# A nanobody against Mitotic-spindle organizing protein 1

Our target was Mitotic-spindle organizing protein 1 from Plasmodiidae.

Target sequence: MAEKEAKKEAIEIIYEISNILNVNLDKETIVILIQLCEYGVSPKVLSHIIIQLKKEKQKFLQNLSNNMGNLKQGNT

Starting nanobody, numbered sequentially along the chain: QLQLVESGGGLVQAGGSLRLSCTASGSTVIMGWFRQGPGKEREFVAYIFSSTGDTYYADSVKGRFTISRDNAKNTLYLQMNSLKSEDTAVYYCAAIYYPGGYTLVWGKGTRVTVSS

Modelled complex:
């Protein structure tokens, strides 16, 4: 019961931050952010975390594209 | 799976200093410290972003604690100065990394006891 209410409050905070920052958050990110919020990470720090996670996802996708290119090159 | 191993906990007098370490088995996006005092909930202490080196602190430790990272060793540090009895807790290392999806992992914790 109390755990469910704490998660609901965390979800509301995270959605409010995502709206202010105009960012889309996937389920994986939201789950992590809920845990951090429950442990007392402030909305200010959560906002910084969200921005950096987005940058790191973009870097991963760029690296994945590079690795796919390398695999597709073939040495024929 | 990423593994985190903390060390450096111990008994220290109030006003003293202690340095915690946490070694990650691989690359991380964000690393941080949380703590759980006796009879209390786990709470945020500090974060550092692996790529930028940007740092963030809980108000209760700001100015007294310094988080840092040795990128070559994948090792996170927490320098704790001007320790108070309120800092007594089990300190947990946490990391976020992206192996194709975001993952949060926790260490086993290292105990810090501040005697007055």
């Amino acid at each position: 019961m109390a755990e469910k209410e704490a998660k609901k409050e965390a979800i509301e905070i995270i959605y409010e931050i995502s709206n202010i920052l105009n960012v889309n958050l996937d389920k994986e990110t939201i789950v992590i952010l809920i845990q951090l919020c429950e442990y007392g990470v402030s909305p200010k720090v959560l906002s910084h975390i969200i921005i950096q996670l987005k940058k790191e996802k973009q870097k991963f996708l760029q690296n994945l594209s590079n690795n796919m290119g390398n695999l597709k090159q073939g040495n024929t | 799976q990423l593994q985190l191993v903390e060390s450096g906990g111990g008994l220290v007098q109030a006003g003293g200093s202690l340095r915690l370490s946490c070694t990650a088995s691989g690359s991380t996006v964000i690393m941080g410290w949380f703590r759980q005092g006796p009879g209390k909930e786990r709470e945020f202490v500090a974060y550092i972003f692996s790529s930028t080196g940007d740092t963030y602190y809980a108000d209760s430790v700001k100015g007294r604690f310094t988080i840092s990272r040795d990128n070559a060793k994948n090792t996170l540090y927490l320098q704790m100065n001007s320790l108070k009895s309120e800092d007594t807790a089990v300190y947990y290392c946490a990391a976020i990394y992206y192996p194709g999806g975001y993952t949060l992992v926790w260490g086993k914790g290292t105990r810090v006891t501040v005697s007055s």

Every structure and every effect on binding here was computed, and none was measured.

## The loops facing the target's helices

We began with three replacements in the binder: Y56L, just past CDR2, and I96Y and Y102M in CDR3. Y56 had touched target V45 and hydrogen-bonded to H48, I96 had rested on target I32, and Y102 had bonded to the target backbone at L53 and K57. Predicted binding was reduced, so the start remained our working design. The variant could not be placed reliably on the target, leaving the cause open.

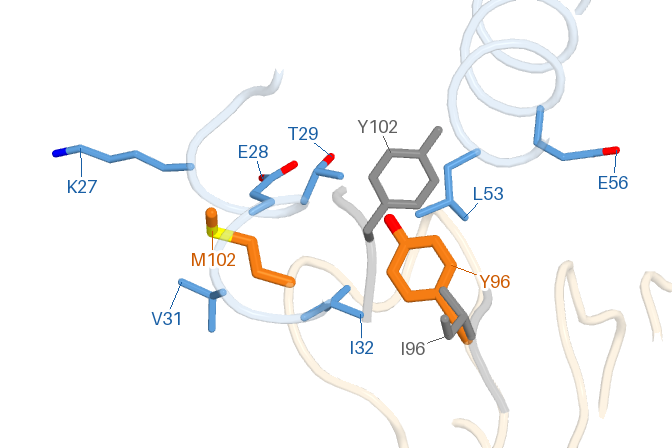
Binder Y102M and I96Y on the earlier design's pose near target I32 and L53, with old side chains gray, new ones orange and target residues blue. Each close-up shows one of several predicted models, with close polar atoms joined by dashes; the text follows the consensus of the predictions, so the two can differ.

Next came Y47W and F49L, around the start of CDR2. Y47 had touched target L36 and I49, and F49 had covered target H48, I49 and Q52. The pair was predicted to be harmless, and was not kept. Tryptophan preserved its contacts while leucine held only Q52, suggesting that the ring at 49 was dispensable.

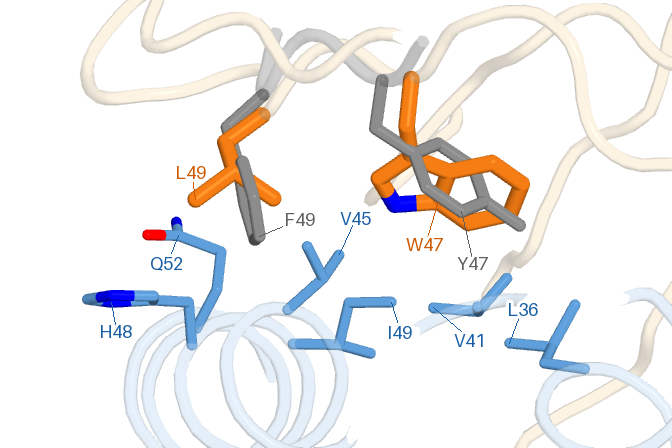
Binder Y47W and F49L beside target L36, I49 and Q52.

What about F49Y, Y56S and I96V? The old residues lay against target H48, I49 and Q52, against V45 and H48, and against I32, respectively. Computed binding went down. No dependable complex emerged, though shrinking two contacting side chains may have cost packing.

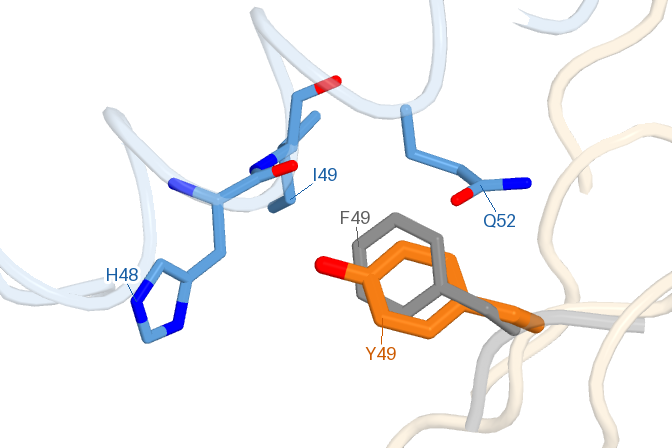
Binder F49Y beside target H48, I49 and Q52.

Then F49S came with Y98F and Y102F in CDR3. F49 had spanned the patch around target Q52, Y98 had touched target K57 and F60, and Y102 had bonded to the target backbone. Predicted binding improved, and this became the working design. S49 now hydrogen-bonded to target Q52, F98 stayed on target F60, and F102 lay across target L53, E56 and K57. Perhaps a plain ring suited the hydrocarbon parts of those side chains, but the three replacements shared the credit.

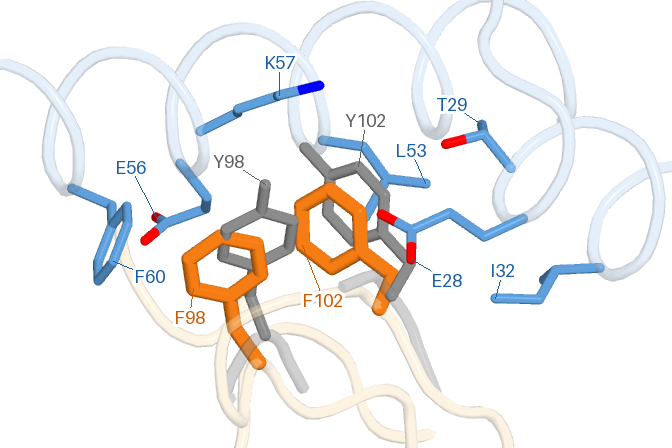
Binder Y102F and Y98F among target L53, E56, K57 and F60.

The next variant combined two reversions, S49F and F98Y, with T103Y in CDR3. S49 had bonded to target Q52, F98 had met target F60, and T103 had grazed target I32. Predicted binding was unchanged, as was the working design. The restored rings recovered their old contacts, and Y103 stayed peripheral. Notice that F102 remained, making it the likeliest source of the earlier gain.

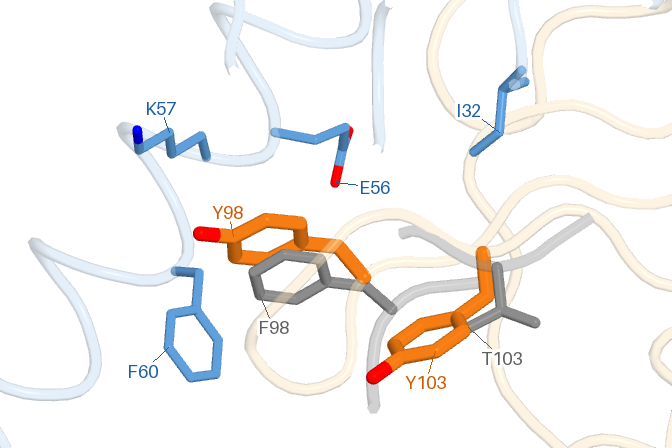
Binder F98Y and T103Y near target I32, K57 and F60.

S51T and Y56F followed. S51, in CDR2, had skimmed target Q52, E56 and K59, while Y56 had engaged target V45 and H48. The variant scored level with the working design and was set aside. T51 reached target E56, and F56 kept its packing without the hydrogen bond, so the hydroxyl seemed optional.

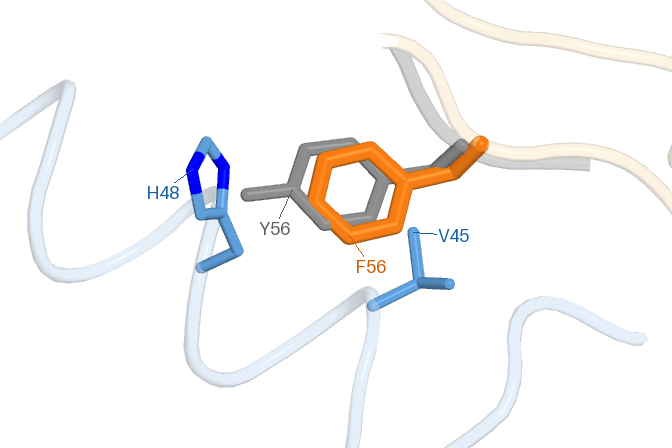
Binder Y56F against target V45 and H48.

## Around target L53 and F60

Now consider I30L in CDR1, with F98Y and F102Y. I30 had touched target I49, Q52 and L53, while the two rings covered target L53, E56, K57 and F60. The combination was predicted to be harmful. L30 made only glancing contact, and Y102 bonded to the backbone of target L53 but left E56 and K57. Either loss could have mattered.

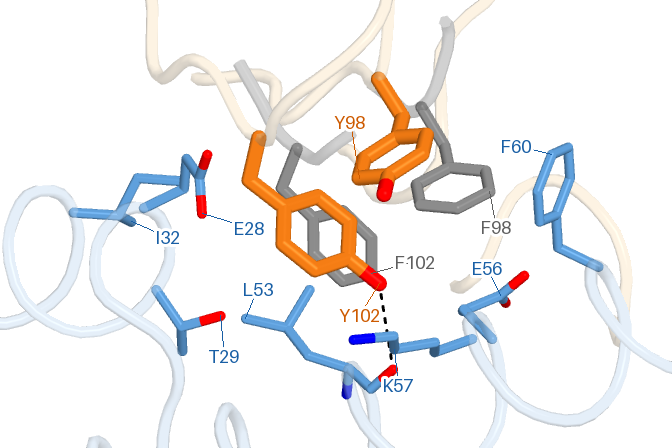
Binder F102Y and F98Y near target I32, L53 and F60.

Y56T, F98T and F102W changed the rings lying on target V45 and H48, on F60, and on L53, E56 and K57, respectively. This variant scored below the working design. T56 still bonded to target H48 but lost its packing, and T98 had no lasting partner. W102 added a hydrogen bond to target E28, apparently too little to offset two missing rings.

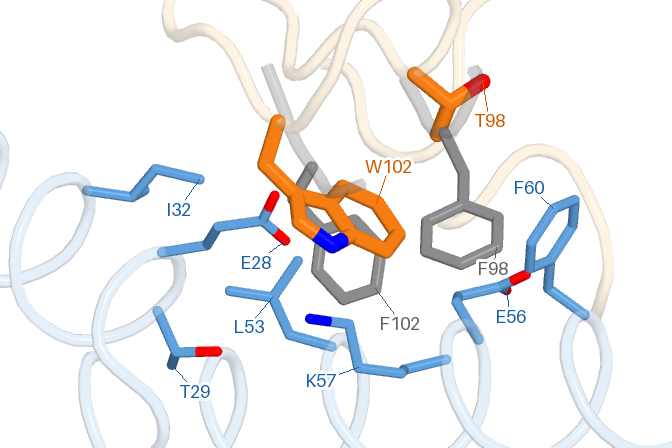
Binder F102W and F98T near target E28, L53 and F60.

I30L and F102Y then appeared with L104M. I30 and F102 had shared target L53, and L104, late in CDR3, had touched target I32 and Q35. Computed binding fell. L30 lost target I49, Y102 merely brushed target E28 and I32, and M104 met target I32 and L36. Looser packing at 30 and 102 was again a plausible cause.

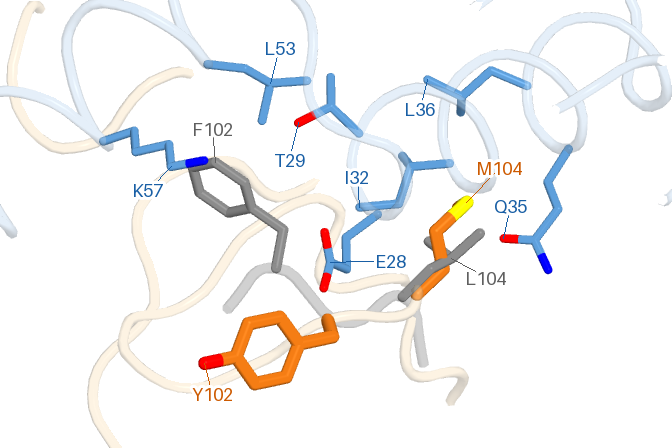
Binder F102Y and L104M near target I32, Q35, L36 and L53.

Another variant joined V29N in CDR1 with S51D and F102Y. V29 had contacted target Q52 and E56, S51 had hovered nearby, and F102 had covered target L53, E56 and K57. Predicted binding held steady, and nothing was carried forward. N29 hydrogen-bonded to target E56, and D51 formed a salt bridge with target K55. These polar gains may have balanced the tyrosine's shift away from target E56 and K57.

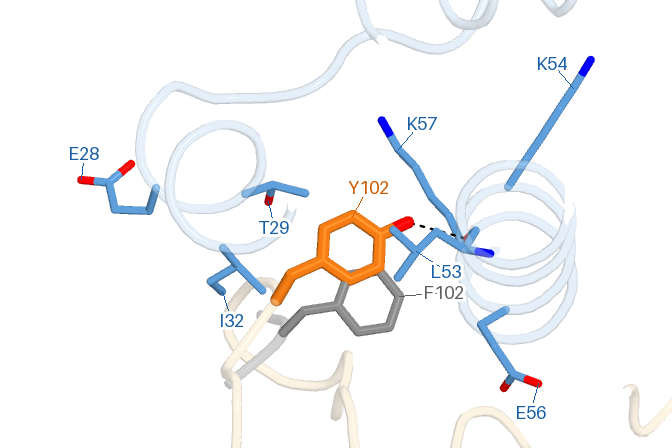
Binder F102Y among target T29, L53, E56 and K57.

## CDR2 and its flanks

S49H, S51Q and T103M replaced one residue bonded to target Q52 and two at the fringe of the interface. They were predicted to be harmless, and the working design stayed. H49 leaned on target Q52, while Q51 and M103 hardly reached the target, so these positions appeared to have room to spare.

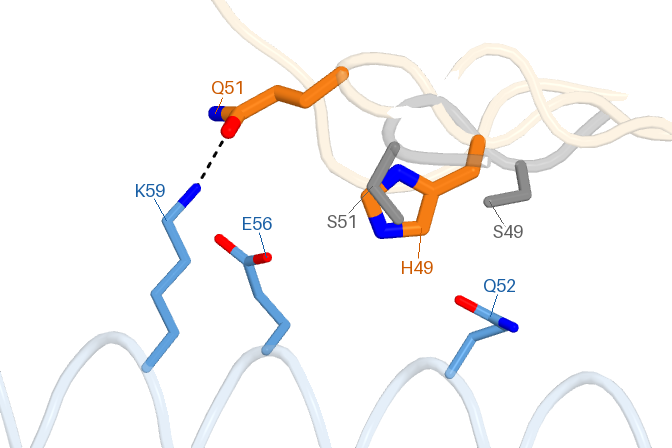
Binder S51Q and S49H near target Q52, E56 and K59.

Y56Q and F98M put flexible chains where rings had met target V45 and H48, and target F60. Computed binding stayed about the same, and neither was kept. Q56 still touched target V45, and M98 reached target E56 and F60. A side chain long enough to pack could apparently stand in for either ring.

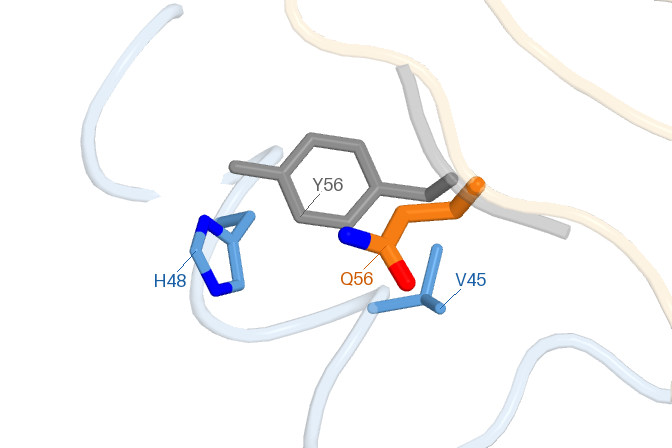
Binder Y56Q beside target V45 and H48.

Then came Y47R and T103A. Y47 had by now settled on target V45 and I49, whereas T103 scarcely met target I32. The pair was predicted to destabilize the complex severely, and no trustworthy arrangement was found. Since position 103 had tolerated other changes, the likelier problem was arginine's charge against a hydrophobic patch.

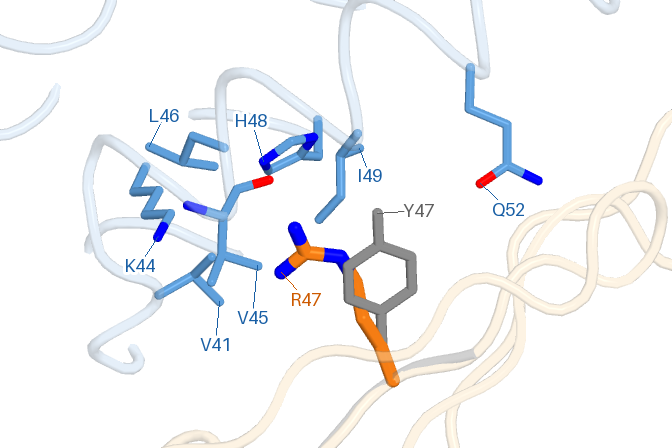
Binder Y47R on the earlier design's pose near target K44, V45 and I49.

S51N and F102Y altered the serine loosely facing target Q52 and the ring on target L53, E56 and K57. Predicted binding was reduced. N51 remained marginal, while Y102 regained its bond to the target backbone and lost E56. Given the tolerance at 51, this suggested that the hydroxyl at 102 cost more than its hydrogen bond returned.

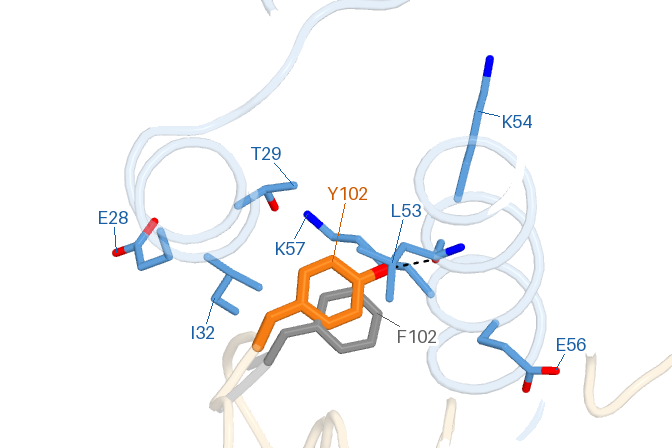
Binder F102Y beside target T29, L53, E56 and K57.

## Along the target helix from V45 to F60

Next were I30V and T103Y. I30 had pressed on target I49, Q52 and L53, and T103 had grazed target I32. The variant scored above the working design and took its place. V30 kept only target I49, but binder V29, S50 and F98 gained contacts with target L53, Q52 and E56, respectively. Y103 remained peripheral. The smaller valine may have let its neighbours settle closer, although it was never tested alone.

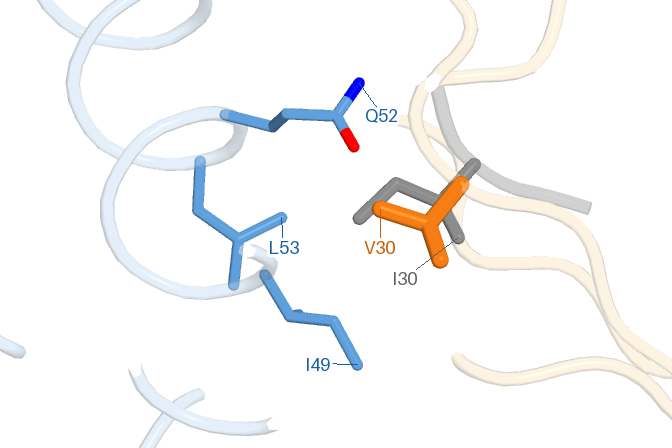
Binder I30V facing target I49, Q52 and L53.

Y56K and F102L replaced the ring on target V45 and H48 and the ring on target T29, L53, E56 and K57. Computed binding dropped sharply, with no credible placement to inspect. Lysine may have been unwelcome near target K44, and leucine may have covered too little surface.

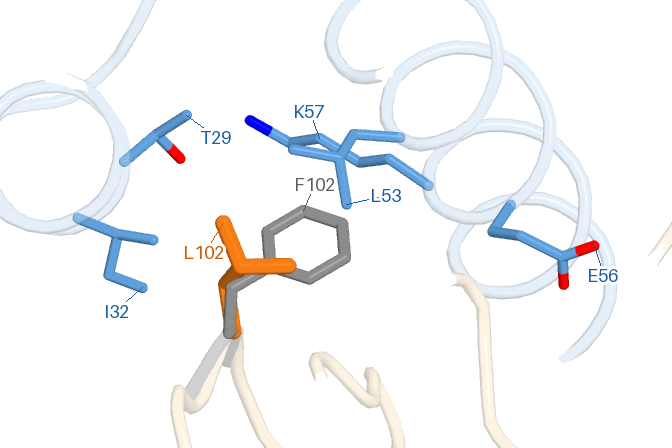
Binder F102L among target T29, L53, E56 and K57.

G100P and Y103F changed CDR3 residues that only skirted target F60 and I32. Predicted binding was unchanged, so the working design stood. Proline made firmer contact with target F60, and F103 stayed at the edge. Added contact at the rim seemed to count for little.

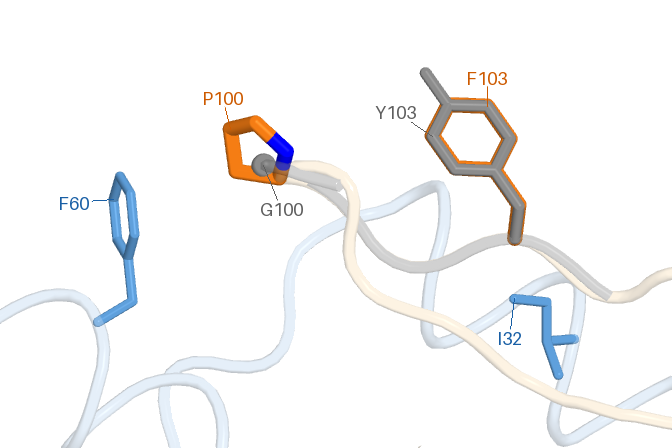
Binder G100P and Y103F near target F60 and I32.

V29N was then paired with Y56L. V29 had nestled against target Q52, L53 and E56, and Y56 against target V45 and H48. The pair was predicted to be very harmful, and its position on the target was uncertain. Asparagine had been tolerated in an earlier setting, which cast suspicion on leucine's shorter, branched shape, though lost packing at 29 could also have contributed.

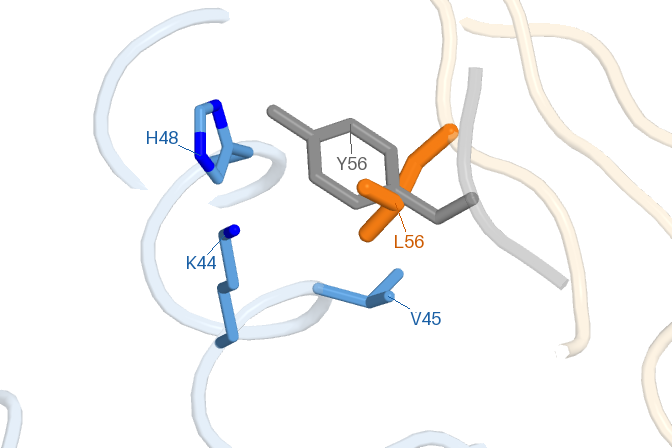
Binder Y56L near target K44, V45 and H48.

S50R and D54S both lay in CDR2, where S50 had hydrogen-bonded to target Q52 and D54 had no consistent partner. They were predicted to be helpful, and both entered the working design. R50 formed a salt bridge with target E56, despite the nearby positive charge of target K59, while S54 stayed unengaged. The bridge was the natural explanation, but removing a negative charge may have helped too.

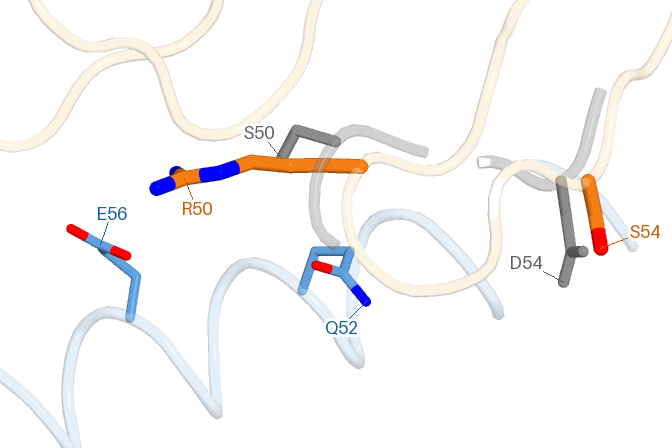
Binder S50R and D54S near target Q52 and E56.

## The whole interface

That variant was the best overall, carrying I30V, F49S, S50R, D54S, Y98F, Y102F and T103Y. It scored far above the start, with moderate confidence in its modelled interface.

Final nanobody: QLQLVESGGGLVQAGGSLRLSCTASGSTVVMGWFRQGPGKEREFVAYISRSTGSTYYADSVKGRFTISRDNAKNTLYLQMNSLKSEDTAVYYCAAIYFPGGFYLVWGKGTRVTVSS

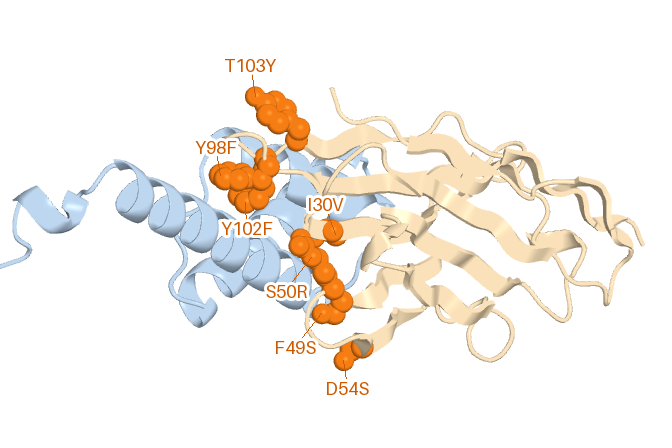
The final complex, with the target pale blue, the binder pale orange and side chains that differ from the start as orange spheres.

So what did the predictions favor? They favored a largely hydrophobic face with polar partners along its edge. Binder F34, R42, F44 and W106 gathered around target Y39, though they were never varied, and binder I96 and L104 covered target I32. The preferred binder had an aromatic residue at 47 against target I49, a compact valine at 30, and phenylalanine at 102 across target L53, E56 and K57.

Reach seemed to matter at binder 56, where tyrosine, phenylalanine or glutamine met target V45, and at binder 98, where phenylalanine, tyrosine or methionine met target F60. Arginine at binder 50 complemented target E56, while binder 49, 51 and 103 accepted varied side chains.

Replacements always came in groups, so the warnings remained inferences. In the binder, the predictions argued against positive charge at 47 or 56, short or branched aliphatic side chains at 56, threonine at 98, leucine at 30, and giving up the plain phenyl ring at 102.